# Reshaping a nanobody against 8-oxo-dGTP diphosphatase

A phenylalanine on one strand of this gammaproteobacterial 8-oxo-dGTP diphosphatase marks the site, where both CDR2 and CDR3 of the starting nanobody rest against it. All structures and outcomes here are model predictions, untested by experiment.

Target: MISECVSFLLIQDEQVLLEKRADDKASDPSLIAIPGGHIEPGESQLDTLIRELKEELDVIPDSHHYLCSLYHPTNELQLIHYYVIPSWTGQIKSLEAETVFWHEMQSAPIDVAADVVAVSEYFRVYSSL

Starting nanobody: EVQLLESGGGEVQPGGSLRLSCAASGFTFSDYAMSWYRQAPGKQREWVSTILIDNFTLYAESVKGRFTISRDNAKNTLYLQMSSLRAEDTAVYYCARGDPRDYALNTVEAADVWGQGTLVTVKP

Here is the predicted structure of the unmutated complex.
């Protein structure tokens, strides 16, 4: 079984919003990643995107654009659908992660390999626009 | 009462160094993320650097590699070591306390207590 996820690149002033994961058990704490979550039974990717943005960040997307889908090998294989969120309504909060923060994309300290590729794809597509 | 008191500001030549200090009182210092912000004349207050309770650090791109944030929990003191100073670093520097879980870490909204500020002037 492939687990499906949605991740979202919130973009502001050429920065991307990253999260520091609250994975504080005996496992690797403090991983830096693009925010996202699992698609639940009966949800579309858009349903997931809207739900996760509200649950994790307390925002509603004003617009969204599909970017790419990438496999992420963990203990189980994940397929991550990445969306660009250029604007939203609400003030960003960190409701699930330890914290969220803005960072310049080119130097982003991302620990998840698929997320690094997604940022590179953003640059490939958007840097000339 | 919660208080933050900055010190160490002054005039410096381009390329020079300064070390800012922030003495904290009235709360358990080691339980809070601590940040530096700055405000140049005629500009909005901007985030400079944050240190979390586990010593995870972040820097604004404009200061990365030149400034170092640190904390001494035994002395309830936050520091900012500034080096390779430039004219655009001229600003009032503010110490701030915040809870990063309520707002995005490197925003003004993340700060719930502010110091009075210390002026840093880098000569042209």
């Amino acid at each position: 079984m492939i687990s499906e996820c949605v991740s979202f690149l919130l973009i502001q002033d050429e920065q991307v919003l990253l999260e520091k994961r609250a994975d504080d058990k005996a496992s690797d704490p403090s991983l830096i990643a693009i925010p996202g979550g699992h698609i639940e039974p009966g949800e579309s990717q858009l349903d997931t995107l809207i739900r996760e943005l509200k649950e994790e960040l307390d925002v509603i997307p004003d617009s969204h654009h599909y970017l790419c889908s990438l496999y992420h090998p963990t203990n189980e294989l994940q397929l991550i659908h990445y969306y660009v969120i250029p604007s939203w309504t609400g003030q960003i909060k960190s409701l699930e992660a330890e914290t969220v923060f803005w960072h310049e994309m080119q130097s982003a300290p991302i620990d998840v390999a698929a997320d690094v590729v997604a940022v590179s794809e953003y640059f490939r597509v958007y840097s000339s626009l | 009462e919660v208080q933050l008191l900055e010190s160490g500001g002054g005039e410096v030549q381009p390329g020079g160094s300064l070390r800012l200090s922030c003495a904290a009182s009235g709360f358990t210092f080691s339980d809070y993320a601590m940040s530096w912000y700055r405000q140049a004349p005629g500009k909005q207050r901007e985030w400079v650097s944050t240190i979390l309770i586990d010593n995870f650090t972040l820097y604004a791109e404009s200061v990365k590699g030149r400034f170092t944030i640190s904390r001494d929990n035994a002395k309830n003191t936050l520091y900012l070591q500034m080096s390779s100073l430039r004219a655009e670093d001229t600003a009032v520097y503010y110490c701030a306390r915040g809870d990063p879980r309520d707002y995005a870490l490197n925003t003004v909204e993340a700060a719930d207590v502010w110091g009075q500020g210390t002026l840093v002037t880098v000569k042209p």

Numbering runs sequentially along each chain, with no antibody scheme, and residues belong to the nanobody unless assigned to the target. Each mutant is built on and compared with the baseline, the best design so far.

## Ala33Phe and Leu105Ala

Ala33 in CDR1 has no lasting target contact, while Leu105 in CDR3 shares a backbone hydrogen bond with target Val100. What follows from enlarging the first and trimming the second?

Result: The mutant ranks higher and becomes the baseline. Ala105 keeps the backbone bond and Phe33 grazes target Thr99, while Leu52 gains packing on target Thr99 and Phe56 on target Pro109. The fit may be closer, but neither change can be credited alone.

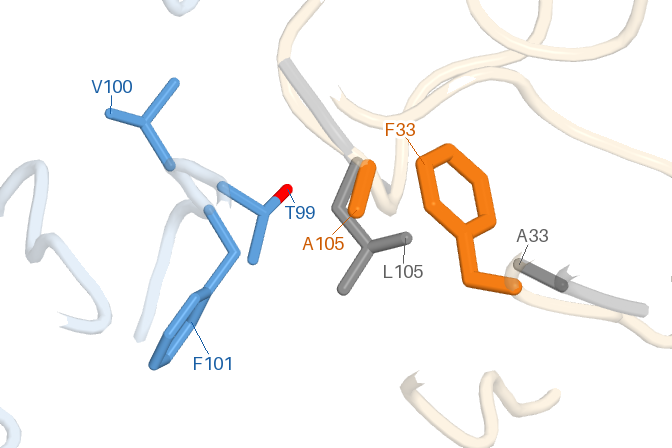
Leu105Ala and Ala33Phe, with old side chains in gray, new ones in orange, and target Thr99, Val100 and Phe101 in blue. Only one of the repeated predictions is pictured each time, with dashes for its possible hydrogen bonds; a bond that most other predictions lack is treated as absent in the text.

## Thr107Ile and Glu109Asp

In CDR3, Thr107 brushes target Trp102, and Glu109 brushes target Gln91. How do a nonpolar side chain and a shorter acid fare?

Result: Predicted affinity falls sharply, and no reliable binding pose emerges. The light original contacts do not explain so large a loss.

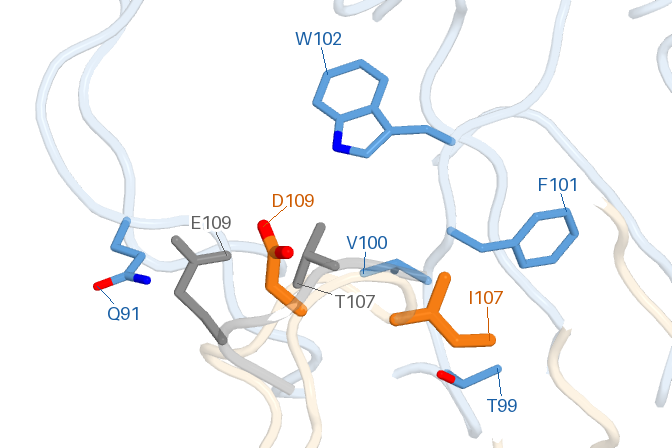
Thr107Ile and Glu109Asp overlaid on the baseline pose, near target Gln91 and Trp102.

## Pro100His

Pro100 in CDR3 skims target Ser94, Glu98 and Thr99. What does histidine do there?

Result: The rank is about the same, so proline stays. His100 finds no stable contact, though Leu52 gains packing on target Lys20. Position 100 seems peripheral.

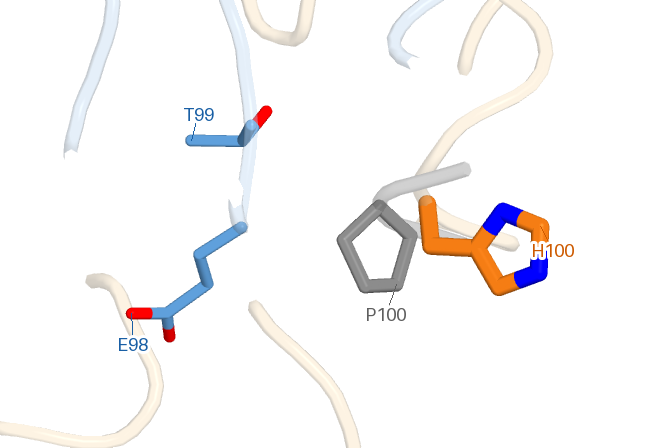
Pro100His beside target Glu98 and Thr99.

## Asp102Gly

Asp102 in CDR3 makes no consistent contact with the target. What happens when its side chain is removed?

Result: Predicted affinity rises sharply, and the change is carried forward. Gly102 forms a backbone-to-backbone hydrogen bond with target Ser94, and Tyr103 adds packing on target Lys93, while framework Glu61 leaves target Glu104. Glycine allows backbone angles that other residues resist, which probably lets the loop settle against the target.

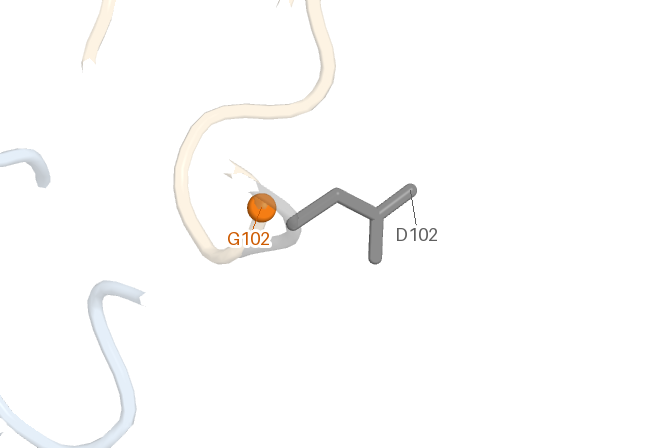
Asp102Gly, with no target residue near enough to draw.

## Phe56Leu and Tyr103Phe

Phe56 in CDR2 lies against target Ile32 and Pro109, and Tyr103 in CDR3 against target Gln91 and Lys93. What if one gives up its ring and the other its hydroxyl?

Result: This mutant comes out behind in the prediction. Phe103 keeps the same partners, but Leu56 trades its own for target Phe101, making the lost ring the likelier cause.

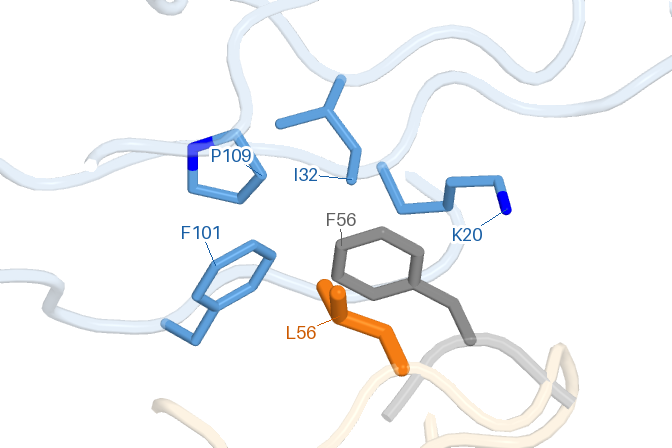
Phe56Leu among target Lys20, Ile32, Phe101 and Pro109.

## Asp54Lys and Tyr103Leu

Asp54 in CDR2 forms a salt bridge with target Lys20 but sits near the like-charged target Glu98. How does reversing its charge fare, with leucine replacing Tyr103 against target Gln91 and Lys93?

Result: The pair ranks far lower. Lys54 bridges to target Asp23 instead, and Leu103 retains the tyrosine's partners. The new salt bridge appears to be a poor substitute for the old.

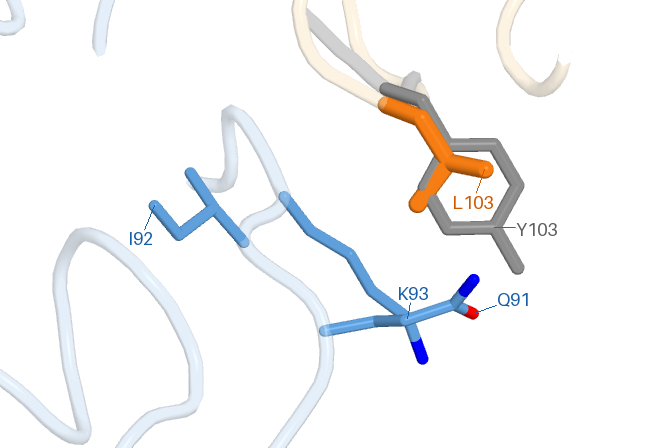
Tyr103Leu beside target Gln91, Ile92 and Lys93.

## Arg101Leu and Thr107Val

Arg101 in CDR3 rests on target Ala97 and hydrogen-bonds to its backbone, while Thr107 just reaches target Trp102. What if both become nonpolar?

Result: Predicted affinity falls steeply, with no trustworthy pose to inspect. Leucine's side chain cannot donate arginine's hydrogen bond, a plausible cause, although Thr107Val may also contribute.

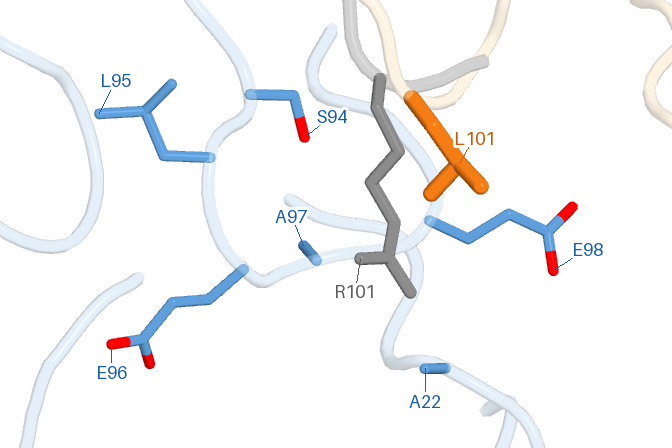
Arg101Leu overlaid on the baseline pose, near target Ala22 and Ser94 through Glu98.

## Tyr103Ala

Tyr103 still leans on target Gln91 and Lys93. What comes of cutting it back to a methyl group?

Result: The prediction is roughly level, and the baseline keeps tyrosine. Ala103 only grazes target Ile92 and Lys93, so the ring's packing seems to add little. That points toward Phe56Leu and Asp54Lys as the costly changes in their pairs.

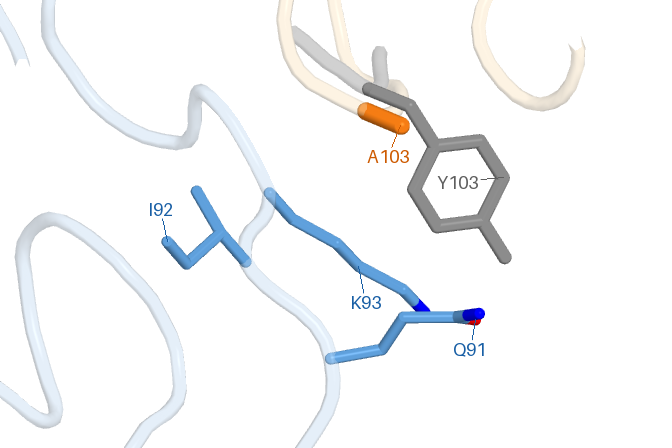
Tyr103Ala next to target Gln91, Ile92 and Lys93.

## Asp99Arg and Ala104Val

Within CDR3, Asp99 has no persistent target contact, and Ala104 sits against target Val100. What do a charge reversal and a branched side chain bring?

Result: The mutant comes out ahead in the prediction, and both changes join the baseline. Arg99 finds no steady partner, but Val104 nestles among target Leu17, Ile92, Val100, Phe101 and Trp102, probably filling a hydrophobic pocket. Glu61 also returns to target Glu104, and Arg101 gains a backbone-to-backbone bond with target Glu98.

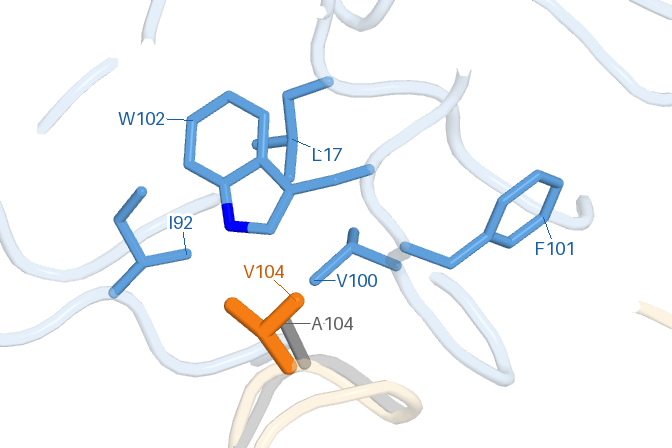
Ala104Val among target Leu17, Ile92, Val100, Phe101 and Trp102.

## Pro100Thr

Pro100 now makes only glancing contact with target Glu98. How does threonine compare?

Result: Predicted affinity hardly moves, and proline remains. Thr100 presses against target Glu98 without evident benefit, again suggesting a tolerant position.

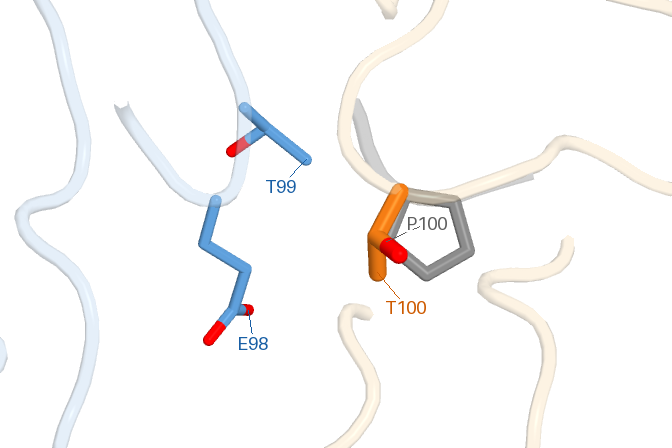
Pro100Thr beside target Glu98 and Thr99.

## Asp54Ile and Glu109Asp

Asp54 pairs with target Lys20, and Glu109 lightly touches target Gln91. What if the first acid becomes hydrophobic and the second shorter?

Result: The mutant ranks far lower and cannot be placed with confidence. Losing the salt bridge would fit the Asp54Lys outcome, but Glu109Asp also appears in an earlier large loss, so the cause is unresolved.

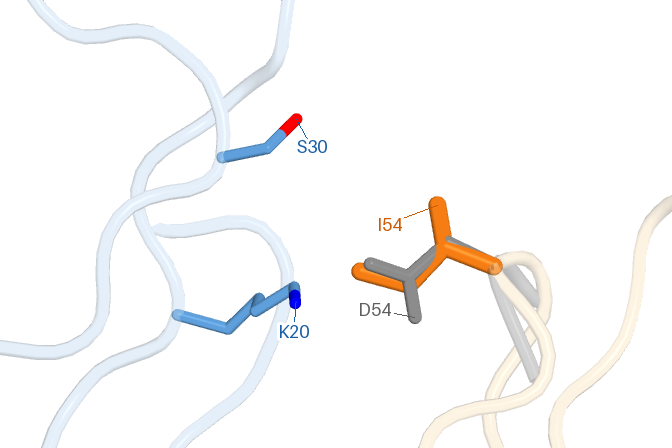
Asp54Ile overlaid on the baseline pose, near target Lys20 and Ser30.

## Arg101Lys

Arg101 now hydrogen-bonds to the backbone of target Glu96, and its own backbone pairs with that of target Glu98. What does lysine, also positive, do here?

Result: It comes out far behind in the prediction. Lys101 loses both bonds and merely skims target Ser94, Glu96, Ala97 and Glu98. Charge alone seems insufficient: arginine's reach and its flat guanidinium group, rich in hydrogen-bond donors, probably suit this target loop.

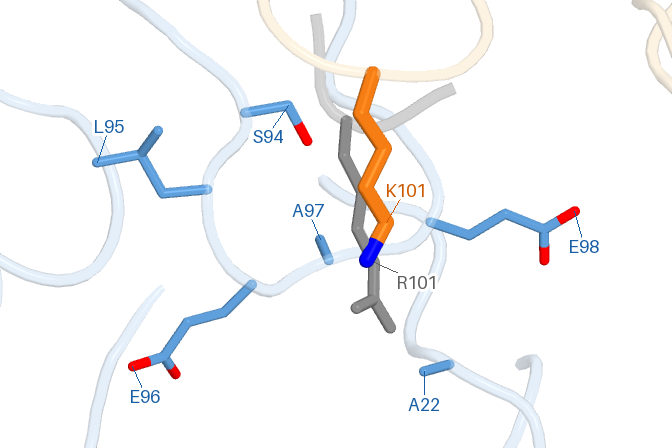
Arg101Lys near target Ala22 and Ser94 through Glu98.

## Leu58Val

Leu58 in CDR2 rests on target Phe101. How does a shorter hydrophobic side chain fare?

Result: The rank is essentially unchanged, and leucine is retained. Val58 reaches the same residue, so either side chain apparently serves.

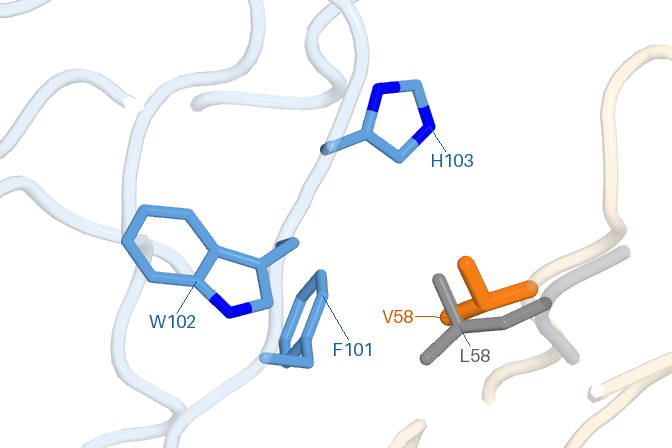
Leu58Val beside target Phe101, Trp102 and His103.

## Arg101Glu and Glu109Thr

Arg101 holds the target backbone at Glu96 and Glu98, while Glu109 grazes target Gln91. What if the first turns negative and the second neutral?

Result: Predicted affinity falls by a wide margin. Glu101 loses those bonds and only brushes target Lys93, while Thr109 still grazes target Gln91. The missing arginine is the likelier cause, perhaps compounded by placing an acid near the target's glutamates.

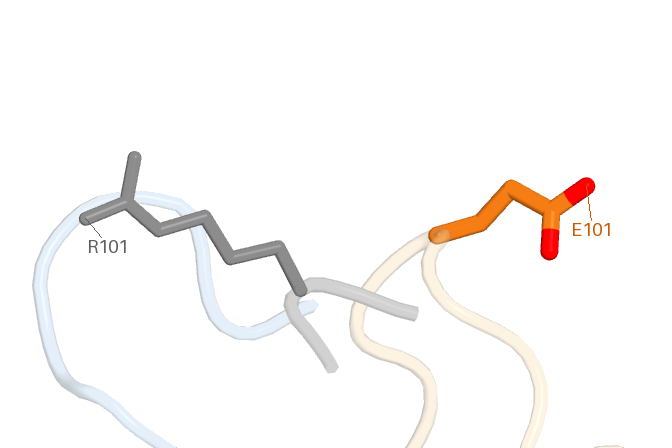
Arg101Glu with the baseline nanobody overlaid on the mutant's pose, and no target residue near enough to draw.

## Val104Ala

Val104 contacts target Leu17, Ile92, Val100, Phe101 and Trp102. What happens when alanine returns while Arg99 stays?

Result: The mutant ranks lower, so valine is kept. Ala104 reaches only target Val100. This isolates a contribution from valine and supports hydrophobic packing as the reason for the earlier gain.

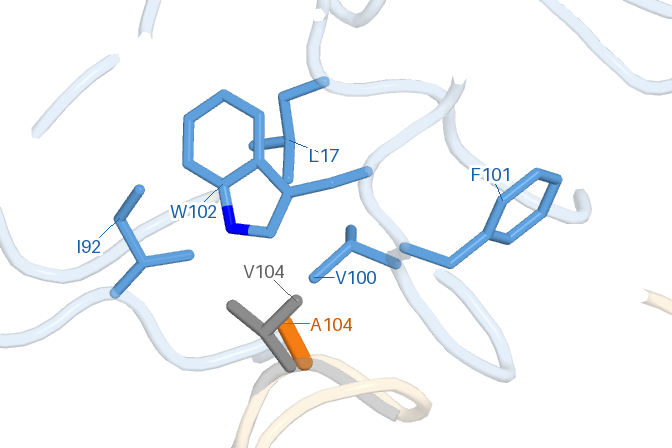
Val104Ala among target Leu17, Ile92, Val100, Phe101 and Trp102.

## The design and its target

The best design carries Ala33Phe, Asp99Arg, Asp102Gly, Ala104Val and Leu105Ala. It ranks far higher than the start, and its interface is predicted with confidence.

Final nanobody: EVQLLESGGGEVQPGGSLRLSCAASGFTFSDYFMSWYRQAPGKQREWVSTILIDNFTLYAESVKGRFTISRDNAKNTLYLQMSSLRAEDTAVYYCARGRPRGYVANTVEAADVWGQGTLVTVKP

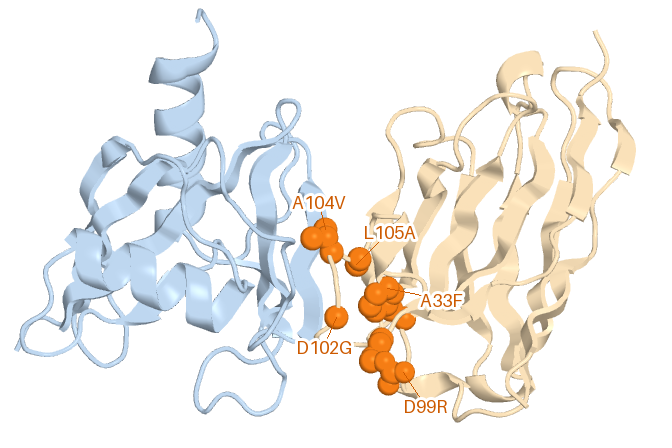
The final complex, with the target pale blue, the nanobody pale orange and changed side chains as orange spheres.

The predictions favor a CDR3 that hydrogen-bonds along the target's backbone: Arg101 to target Glu96 and Glu98, Gly102 to target Ser94, Ala105 to target Val100, and Asn106 to target Trp102. Within that loop they prefer arginine specifically at 101, flexible glycine at 102, and valine at 104 to fill the hydrophobic patch. In CDR2, where the evidence comes from paired changes, they favor an acid at 54 facing target Lys20 and an aromatic ring at 56 against target Ile32 and Pro109.

Nanobody positions 58, 100 and 103 tolerate the single changes tried. Positions 107 and 109 call for caution, since they change only in pairs that rank far lower. Above all, the predictions disfavor replacing Arg101, even with lysine, restoring aspartate at 102, shrinking Val104 and, less certainly, giving up the Asp54 salt bridge.